Researcher: The target is a co-chaperone DjlA N-terminal domain-containing protein from Imperialibacter: MNVRKHLSALIGLALVDHDFSDNEKHLILSIGKAHKISEREIEELILRPEKVDMDSLNDDQKFELLYDLVLLMKVDREVYYSEINYCQEIATRLGFDKAVIAELSSKIYSDPAITSDKAHLRQKVLAFKKA

The starting binder is a nanobody: QVQLQESGGGLVQAGGSLRLSCAKSGRIKGITAMGWFRQAPGKEREFVAAIRLLTDKTNYADSVKGRFTILRDKGMNTAYLQMNSLEPEDTAVYYCAAVWALEFTEETVNFWGQGTQVTVSS

Predicted complex (target, then binder):
């Protein structure tokens, strides 16, 4: 599993304009804990991030990364163009049309019905893959 | 190119308090820890306090434990050193420091402040 590349992309988003917010910090730490990545290891990834590209991740991992990127982008309720551009660049590197970021952003809510429909969202997202 | 800007130093009587501030440039990102060192006249620079910015874990020199508290703001751009129960032995130039490193030591510091004088009179 390419958890280190996943976390590195999230760290890059959090740092694109300014340093971590408390909410971004807590989300990144929570994701790391869920994958048994220590706080020290996350500090190492801040120092030496690992790149992602089209061949780094399988389709499930690509979806999870794009989902977490959009979640992180929206965690402070203010969304900046630099953050949108960063997410779009990652999507392009993963082999997706950058429009996928707008699709994810429109569908990621606190609504439990949307959360329970993650499998459907995954299918919609994968339709944005470039040939 | 001021990377770290200290403030809050000055003259205080023994038993008094001061609060030092250190503002880092918003252009510096990904700092893993911030903290302070101090250098008294004729002595080597010594560690005072540090805070890990990801975890908020703090470390203190034994000589200041219980009297000094290191804090940060929510935006991670400013660290504070609250210094209570000041003693004449605390008289020193206090240097803010920031690291891109796992350890917070004099050798790992990437950015130093210019220093601010703290003088504690009897």
């Amino acid at each position: 599993m390419n958890v280190r590349k996943h976390l590195s992309a999230l760290i890059g988003l959090a740092l694109v304009d300014h340093d971590f917010s408390d909410n971004e910090k807590h989300l990144i730490l929570s994701i790391g804990k869920a994958h048994k990545i220590s706080e020290r290891e996350i500090e190492e990834l801040i120092l030496r991030p690992e790149k992602v590209d089209m061949d780094s991740l399988n389709d499930d991992q690509k979806f999870e990364l794009l989902y977490d990127l959009v979640l992180l982008m929206k965690v402070d309720r203010e969304v900046y163009y630099s953050e949108i551009n960063y997410c779009q660049e990652i999507a392009t590197r993963l082999g997706f049309d950058k429009a996928v970021i707008a699709e994810l952003s429109s569908k990621i809510y606190s609504d439990p019905a949307i959360t329970s429909d993650k499998a459907h969202l995954r299918q919609k997202v994968l339709a944005f893959k470039k040939a | 190119q001021v990377q770290l800007q200290e403030s809050g130093g000055g003259l205080v009587q023994a038993g008094g308090s001061l609060r030092l501030s250190c503002a880092k440039s918003g252009r510096i990102k990904g700092i893993t820890a911030m903290g302070w060192f101090r250098q008294a006249p004729g002595k080597e620079r010594e560690f005072v306090a540090a805070i890990r910015l990801l975890t908020d874990k703090t470390n203190y020199a034994d000589s200041v434990k219980g009297r000094f508290t290191i804090l940060r703001d929510k935006g991670m751009n400013t660290a504070y050193l609250q210094m209570n129960s000041l003693e004449p032995e605390d008289t020193a130039v206090y240097y803010c420091a920031a690291v891109w490193a796992l350890e917070f030591t004099e050798e790992t510091v990437n950015f130093w402040g210019q220093g601010t004088q703290v003088t504690v009179s009897s």

How does it sit, numbering each chain sequentially rather than by an antibody scheme?

Modeller: All structures and changes in binding here are predictions, not measurements. In CDR2, Leu54 rests against the target's Lys25, Leu29, Ile42 and Glu43, while Arg52 and Asp56 form salt bridges with Glu43 and Lys25. CDR1 reaches the target's Leu15, Val16, His18 and Leu47, and CDR3's Leu102 lies along the helix bearing Glu43. Framework residues Lys24 and Arg72 pair with the target's Asp19 and Asp22.

Researcher: The first round combines Arg52Glu and Leu102Met. What happens?

Modeller: Arg52 pairs with the target's Glu43, and Leu102 contacts Arg40, Glu43, Glu44 and Leu47. Against the starting design, our reference, predicted affinity decreases sharply. No reliable pose emerges, but a glutamate facing Glu43 would plausibly turn attraction into repulsion.

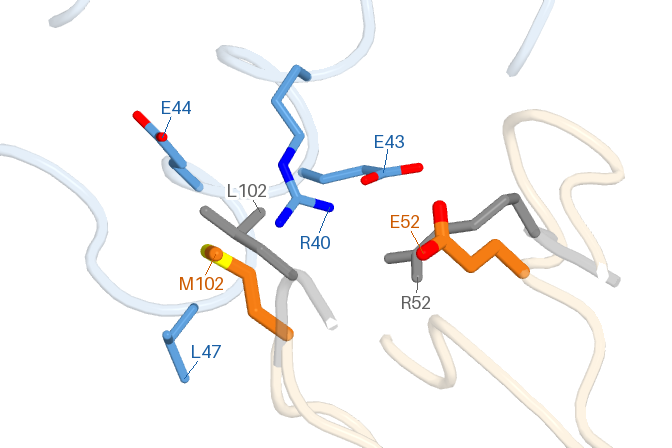
Arg52Glu and Leu102Met, with old side chains gray, new ones orange, and target Arg40, Glu43, Glu44 and Leu47 blue. Each close-up shows one of several predicted models, with close polar atoms joined by dashes; the text goes by what most predictions agree on, which may be fewer bonds.

Researcher: What about Ala101Val, where CDR3 just grazes the target's Leu47?

Modeller: Predicted affinity decreases greatly, and the binder's placement is uncertain. There may be little room for a branched side chain.

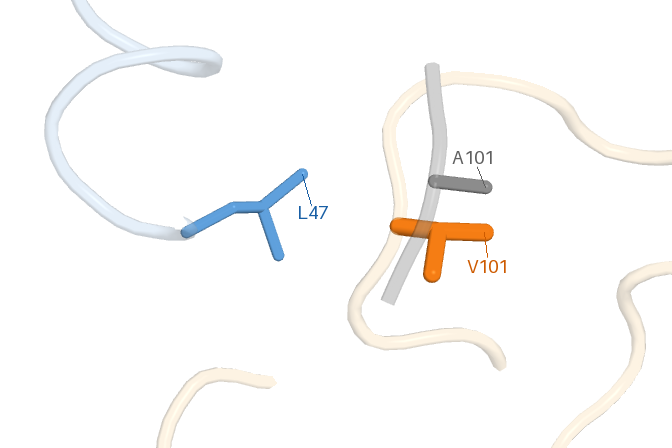
Ala101Val beside target Leu47.

Researcher: And Gly30Asn with Asp56His?

Modeller: Gly30 in CDR1 brushes the target's Leu15, Asp19 and Ile46, while Asp56 pairs with Lys25. There is a large decrease in predicted affinity, without a dependable pose. Losing the salt bridge could contribute, though the mutations cannot be separated.

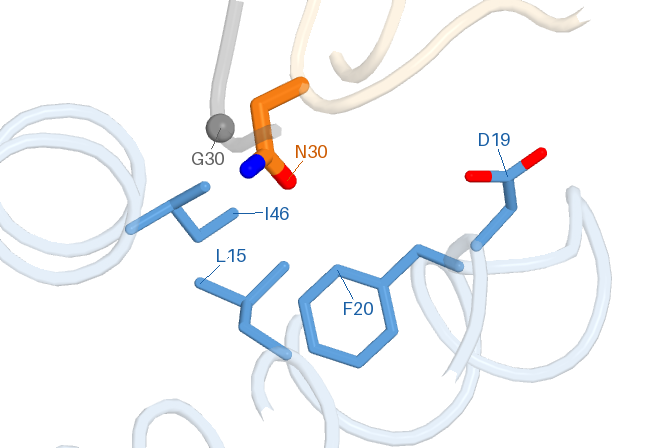
Gly30Asn near target Leu15, Asp19, Phe20 and Ile46.

Researcher: How do Ile31Tyr and Leu102His fare?

Modeller: Ile31 in CDR1 hardly reaches the target's Asp19, and Leu102 lies on the helix. Predicted affinity decreases. The new contacts are unresolved, though polar histidine may cover the target's Leu47 less well.

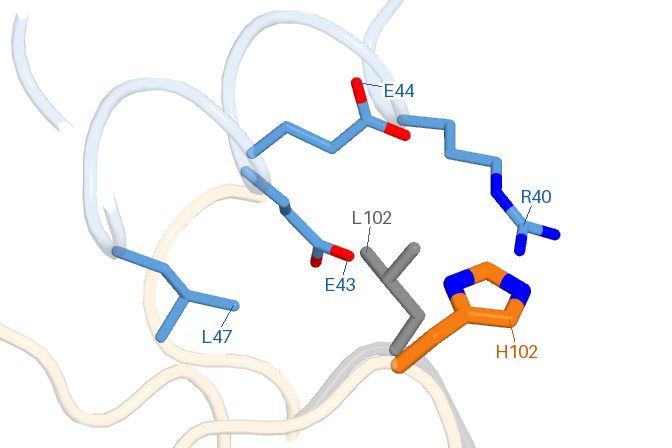
Leu102His with target Arg40, Glu43, Glu44 and Leu47.

Researcher: And Ile31Leu alone, at that same marginal contact?

Modeller: Predicted affinity decreases here too, with no trustworthy pose. The contacts don't explain it; perhaps isoleucine's shape supports the loop.

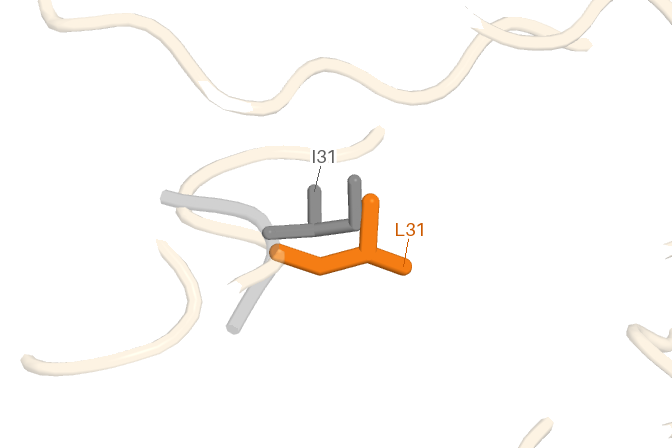
Ile31Leu, with no target residue close enough to draw.

Researcher: What do Trp100Arg and Leu102Pro do in CDR3?

Modeller: Trp100 skims the target's Leu47, which Leu102 also contacts. The pair decreases predicted affinity and leaves the pose uncertain. Proline might distort the loop, but either mutation could be responsible.

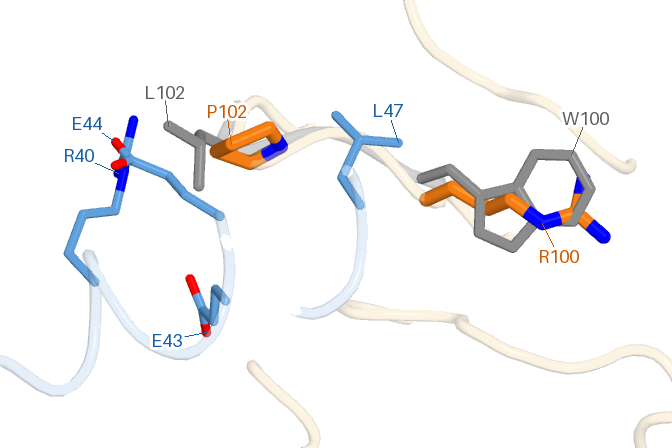
Trp100Arg and Leu102Pro with target Arg40, Glu43, Glu44 and Leu47.

Researcher: What about Ala101Leu, at the alanine bordering the target's Leu47?

Modeller: Predicted affinity decreases steeply, and no clear pose forms. Together with the valine result, this suggests the position needs a small residue.

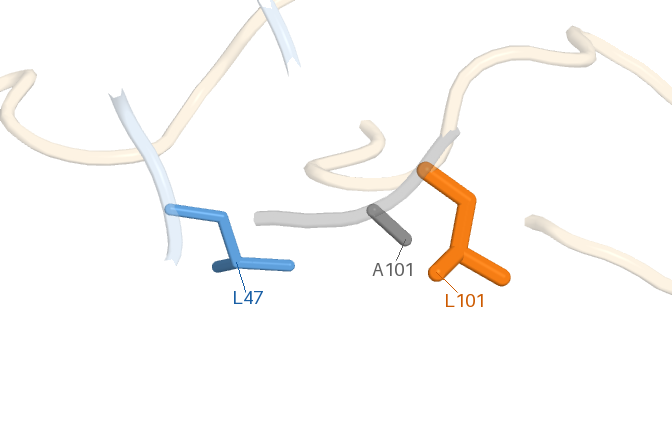
Ala101Leu beside target Leu47.

Researcher: Next come Thr55Tyr and Leu102Tyr.

Modeller: Thr55 in CDR2 meets the target's Glu39, and Leu102 sits further along that helix. Predicted affinity decreases greatly. Two bulky rings might crowd the helix, although there is no reliable structure to show it.

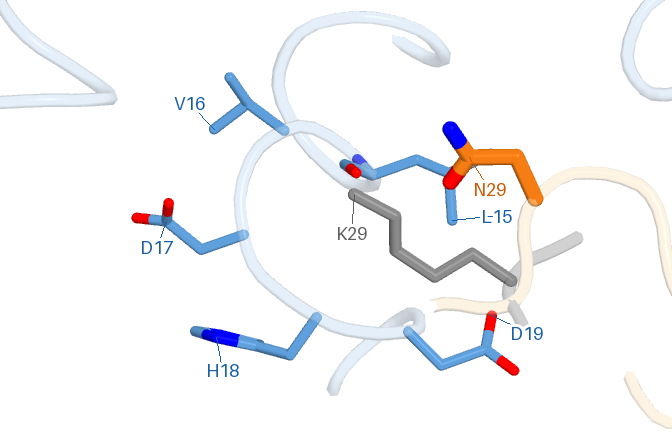
Lys29Asn, the subject of the following round, overlaid on the reference pose near target Leu15, Val16, Asp17, His18 and Asp19.

Researcher: To keep the order straight, Lys29Asn with Arg52Leu comes just before that tyrosine pair. How does it fare?

Modeller: Lys29 in CDR1 hydrogen-bonds to the target's backbone at Leu15 and Val16 and contacts His18, while Arg52 pairs with Glu43. Predicted affinity decreases sharply, with no settled pose. Removing two positive charges probably suits this acidic surface poorly. Neither this pair nor the tyrosine pair is kept.

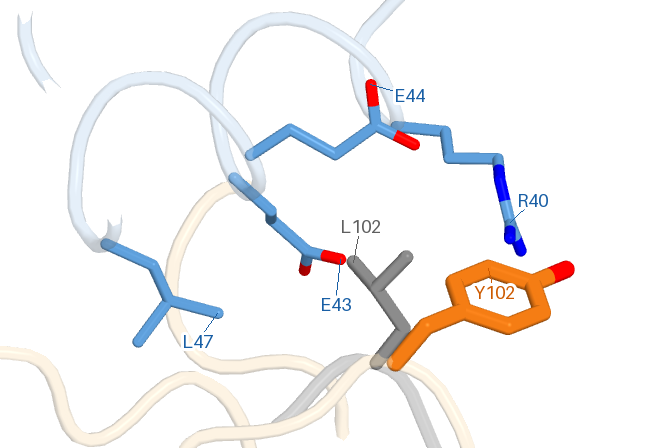
Leu102Tyr with target Arg40, Glu43, Glu44 and Leu47.

Researcher: What does Leu54Lys do?

Modeller: Leu54 nestles among the target's Lys25, Leu29, Ile42 and Glu43. Predicted affinity decreases heavily. The pose is uncertain, but a charge would probably be costly against hydrophobic Leu29 and Ile42, especially beside Lys25.

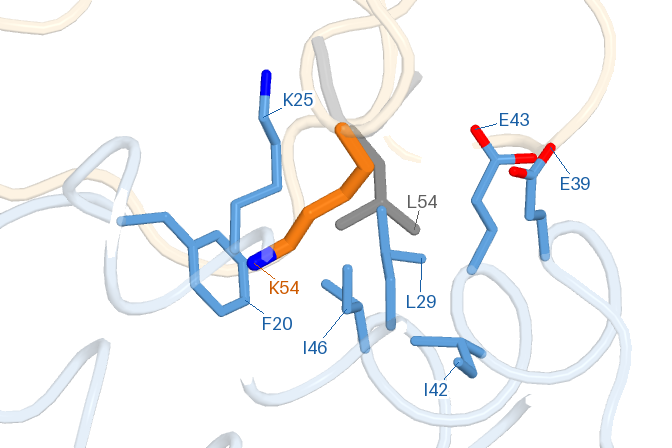
Leu54Lys overlaid on the reference pose among target Phe20, Lys25, Leu29, Glu39, Ile42, Glu43 and Ile46.

Researcher: And Trp100Lys, where the tryptophan only skims the target's Leu47?

Modeller: Predicted affinity increases, making this the reference. Lys100 touches Leu47 just as lightly, so the contacts don't explain the gain. Positive charge may suit the acidic site, though arginine here, alongside Leu102Pro, brings no benefit.

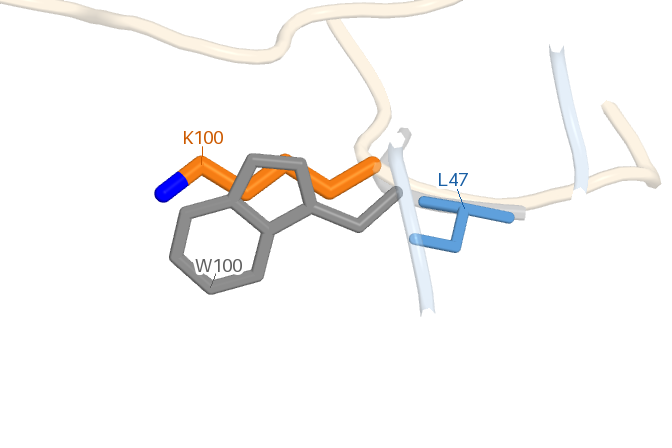
Trp100Lys beside target Leu47.

Researcher: On that background, what about Lys29Tyr and Leu102Glu?

Modeller: Lys29 bonds to the target's Leu15 and Val16 backbone and lies against Leu15, Asp17 and His18; Leu102 contacts Arg40, Glu44 and Leu47. Predicted affinity decreases sharply, without a credible pose. Lost hydrogen bonds and an acid near Glu44 are both possible causes.

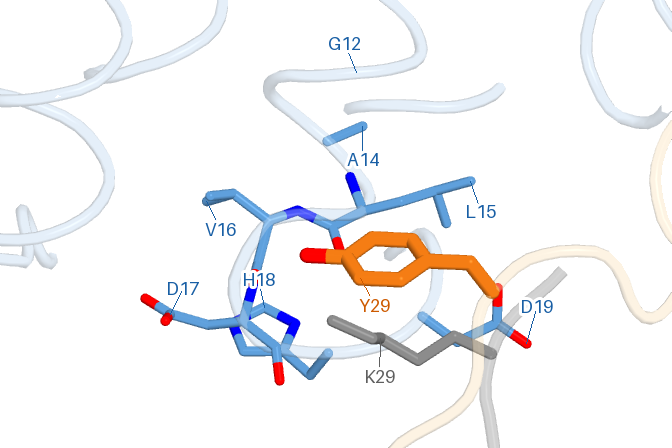
Lys29Tyr overlaid on the reference pose near target Leu15, Val16, Asp17 and His18.

Researcher: How about Gly30Arg with Leu53Met?

Modeller: Gly30 has only glancing contact with the target's Leu15, Asp19 and Ile46, as does CDR2's Leu53 with Lys25. Predicted affinity increases, and both mutations join the reference. Arg30 hydrogen-bonds to the target's Leu45 and Ile46 backbone and rests on Ile46 and Pro49, while Met53 meets Asp19. Arginine plausibly suits the exposed carbonyls at the helix end, though its share is not isolated. Elsewhere, Leu54 gains contact with the target's Phe20, while Lys29 loses its bond to Leu15 and Arg72 its bridge to Asp22.

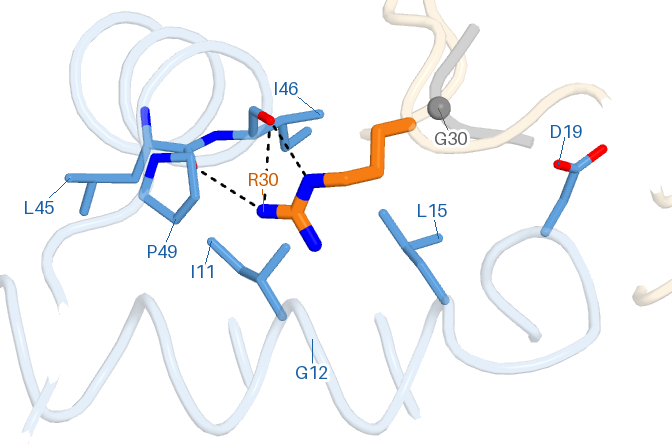
Gly30Arg near target Leu15, Asp19, Leu45, Ile46 and Pro49.

Researcher: What of Thr32Val and Ala33Leu in CDR1?

Modeller: Thr32 lies against the target's Ile46 and Leu47; Ala33 makes no consistent contact. Predicted affinity increases, so this becomes the reference. Val32 keeps those contacts and adds Glu43, while Leu33 has no lasting partner on the target. Framework Asn77 gains a hydrogen bond to the target's Asp19 backbone, and Arg30 loses its bond to Leu45. Valine may match the hydrophobic patch better, or leucine may steady the binder internally.

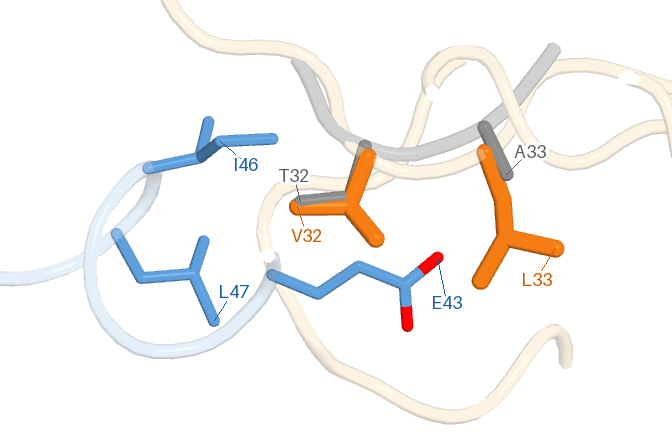
Thr32Val and Ala33Leu with target Glu43, Ile46 and Leu47.

Researcher: And Arg52Leu with Ala101Pro?

Modeller: Arg52 still pairs with the target's Glu43, and Ala101 grazes Leu47. A large decrease in predicted affinity follows, with placement unresolved. The missing salt bridge, a constrained CDR3, or both could account for it.

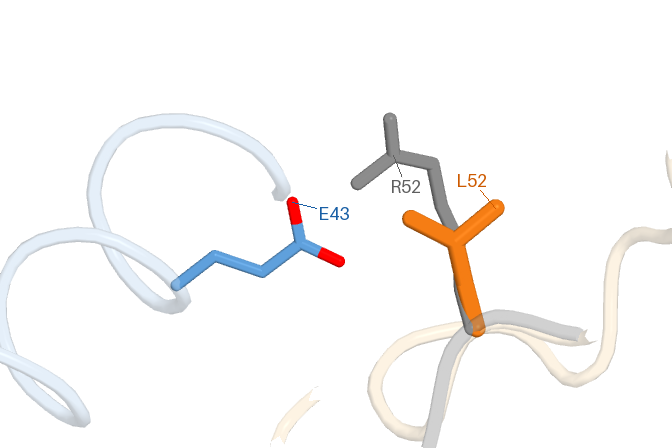
Arg52Leu overlaid on the reference pose beside target Glu43.

Researcher: What happens with Lys29Trp and Asp56Tyr?

Modeller: Lys29 bonds to the target's Val16 backbone; Asp56 pairs with Lys25 but sits near the like-charged Asp22. Predicted affinity decreases. Tyr56 hydrogen-bonds to Asp22 and Lys25, but Trp29 finds no stable contact, and Arg30 and Met53 lose the target's Pro49 and Asp19. The new bonds may not repay those losses and the missing salt bridge.

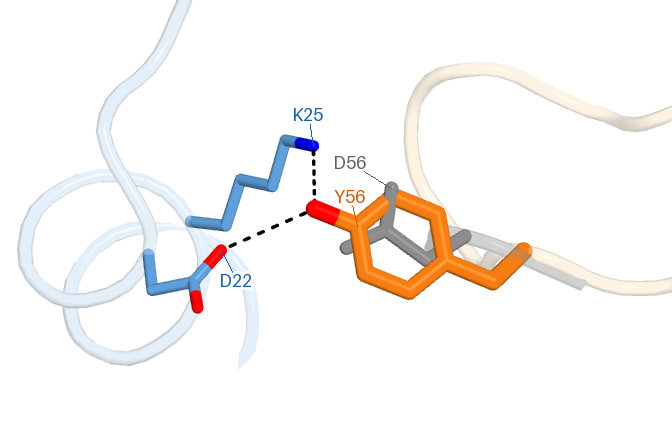
Asp56Tyr with target Asp22 and Lys25.

Researcher: And Asp56Tyr paired with Lys57Arg?

Modeller: Asp56 bridges to the target's Lys25, and its CDR2 neighbour Lys57 to Glu39. Again predicted affinity decreases. Arg57 keeps its bridge and Tyr56 bonds to Asp22, while Met53 again loses Asp19. Both rounds suggest aspartate is preferable at 56, though neither isolates it.

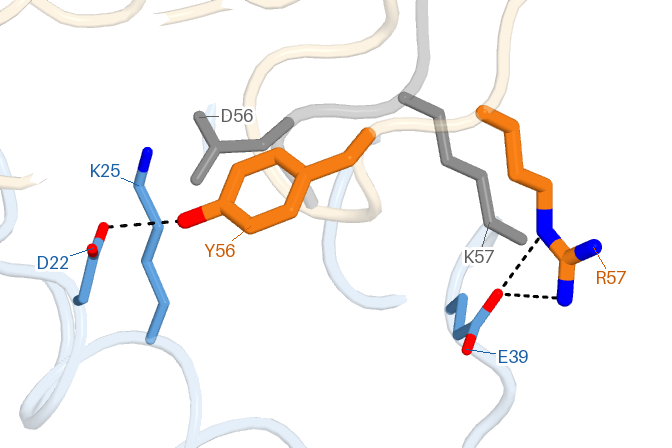
Asp56Tyr and Lys57Arg with target Asp22, Lys25 and Glu39.

Researcher: What about Arg30Gly and Leu54Ser?

Modeller: Arg30 holds the target's Ile46 and Pro49, and Leu54 contacts Phe20, Leu29, Ile42 and Glu43. Predicted affinity decreases greatly, with no dependable pose. Shrinking both side chains probably removes too much packing.

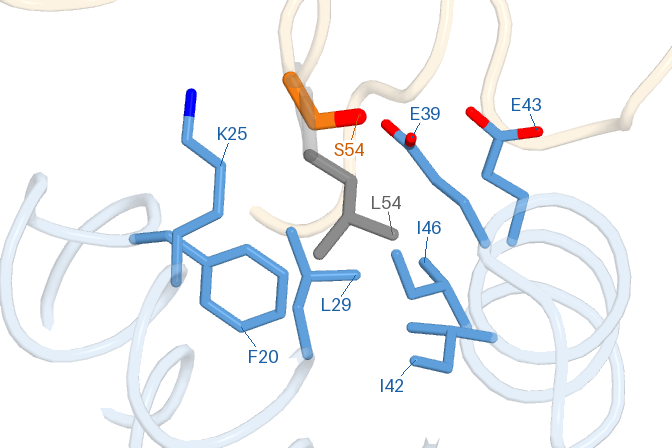
Leu54Ser among target Phe20, Lys25, Leu29, Glu39, Ile42, Glu43 and Ile46.

Researcher: Which design comes out best overall?

Modeller: The one carrying Gly30Arg, Thr32Val, Ala33Leu, Leu53Met and Trp100Lys, with a confidently modelled interface and predicted affinity far above the start: QVQLQESGGGLVQAGGSLRLSCAKSGRIKRIVLMGWFRQAPGKEREFVAAIRMLTDKTNYADSVKGRFTILRDKGMNTAYLQMNSLEPEDTAVYYCAAVKALEFTEETVNFWGQGTQVTVSS

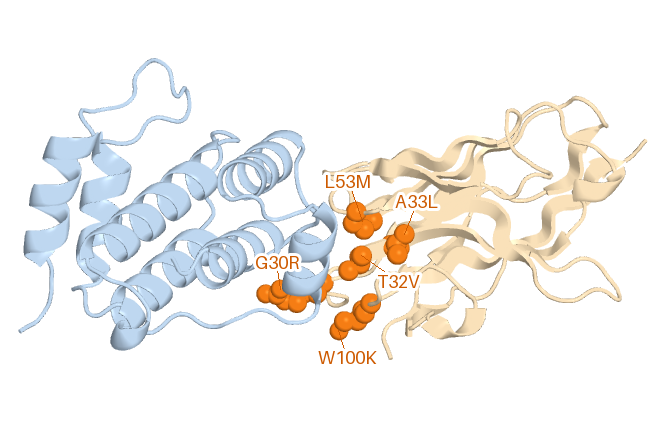
The final complex, with the target pale blue, the binder pale orange and the mutated side chains as orange spheres.

Researcher: So what does this target want from a binder?

Modeller: The predictions favor a hydrophobic centre surrounded by mostly positive partners. The binder's Leu54 covers the target's Phe20, Leu29 and Ile42, Val32 meets Ile46 and Leu47, and Leu102 also covers Leu47. Around them, the binder's Lys24, Arg52, Lys57 and Lys74 pair with the target's Asp19, Glu43, Glu39 and Asp22, while acidic Asp56 answers Lys25. Long basic side chains at binder positions 29 and 30 hydrogen-bond to the target's backbone, and lysine is favored over tryptophan at 100.

Single mutations argue against lysine at 54, larger side chains at 101, and even leucine at 31. Replacing Lys29, Arg52, Asp56 or Leu102 also looks unfavorable, though that evidence comes only from paired mutations.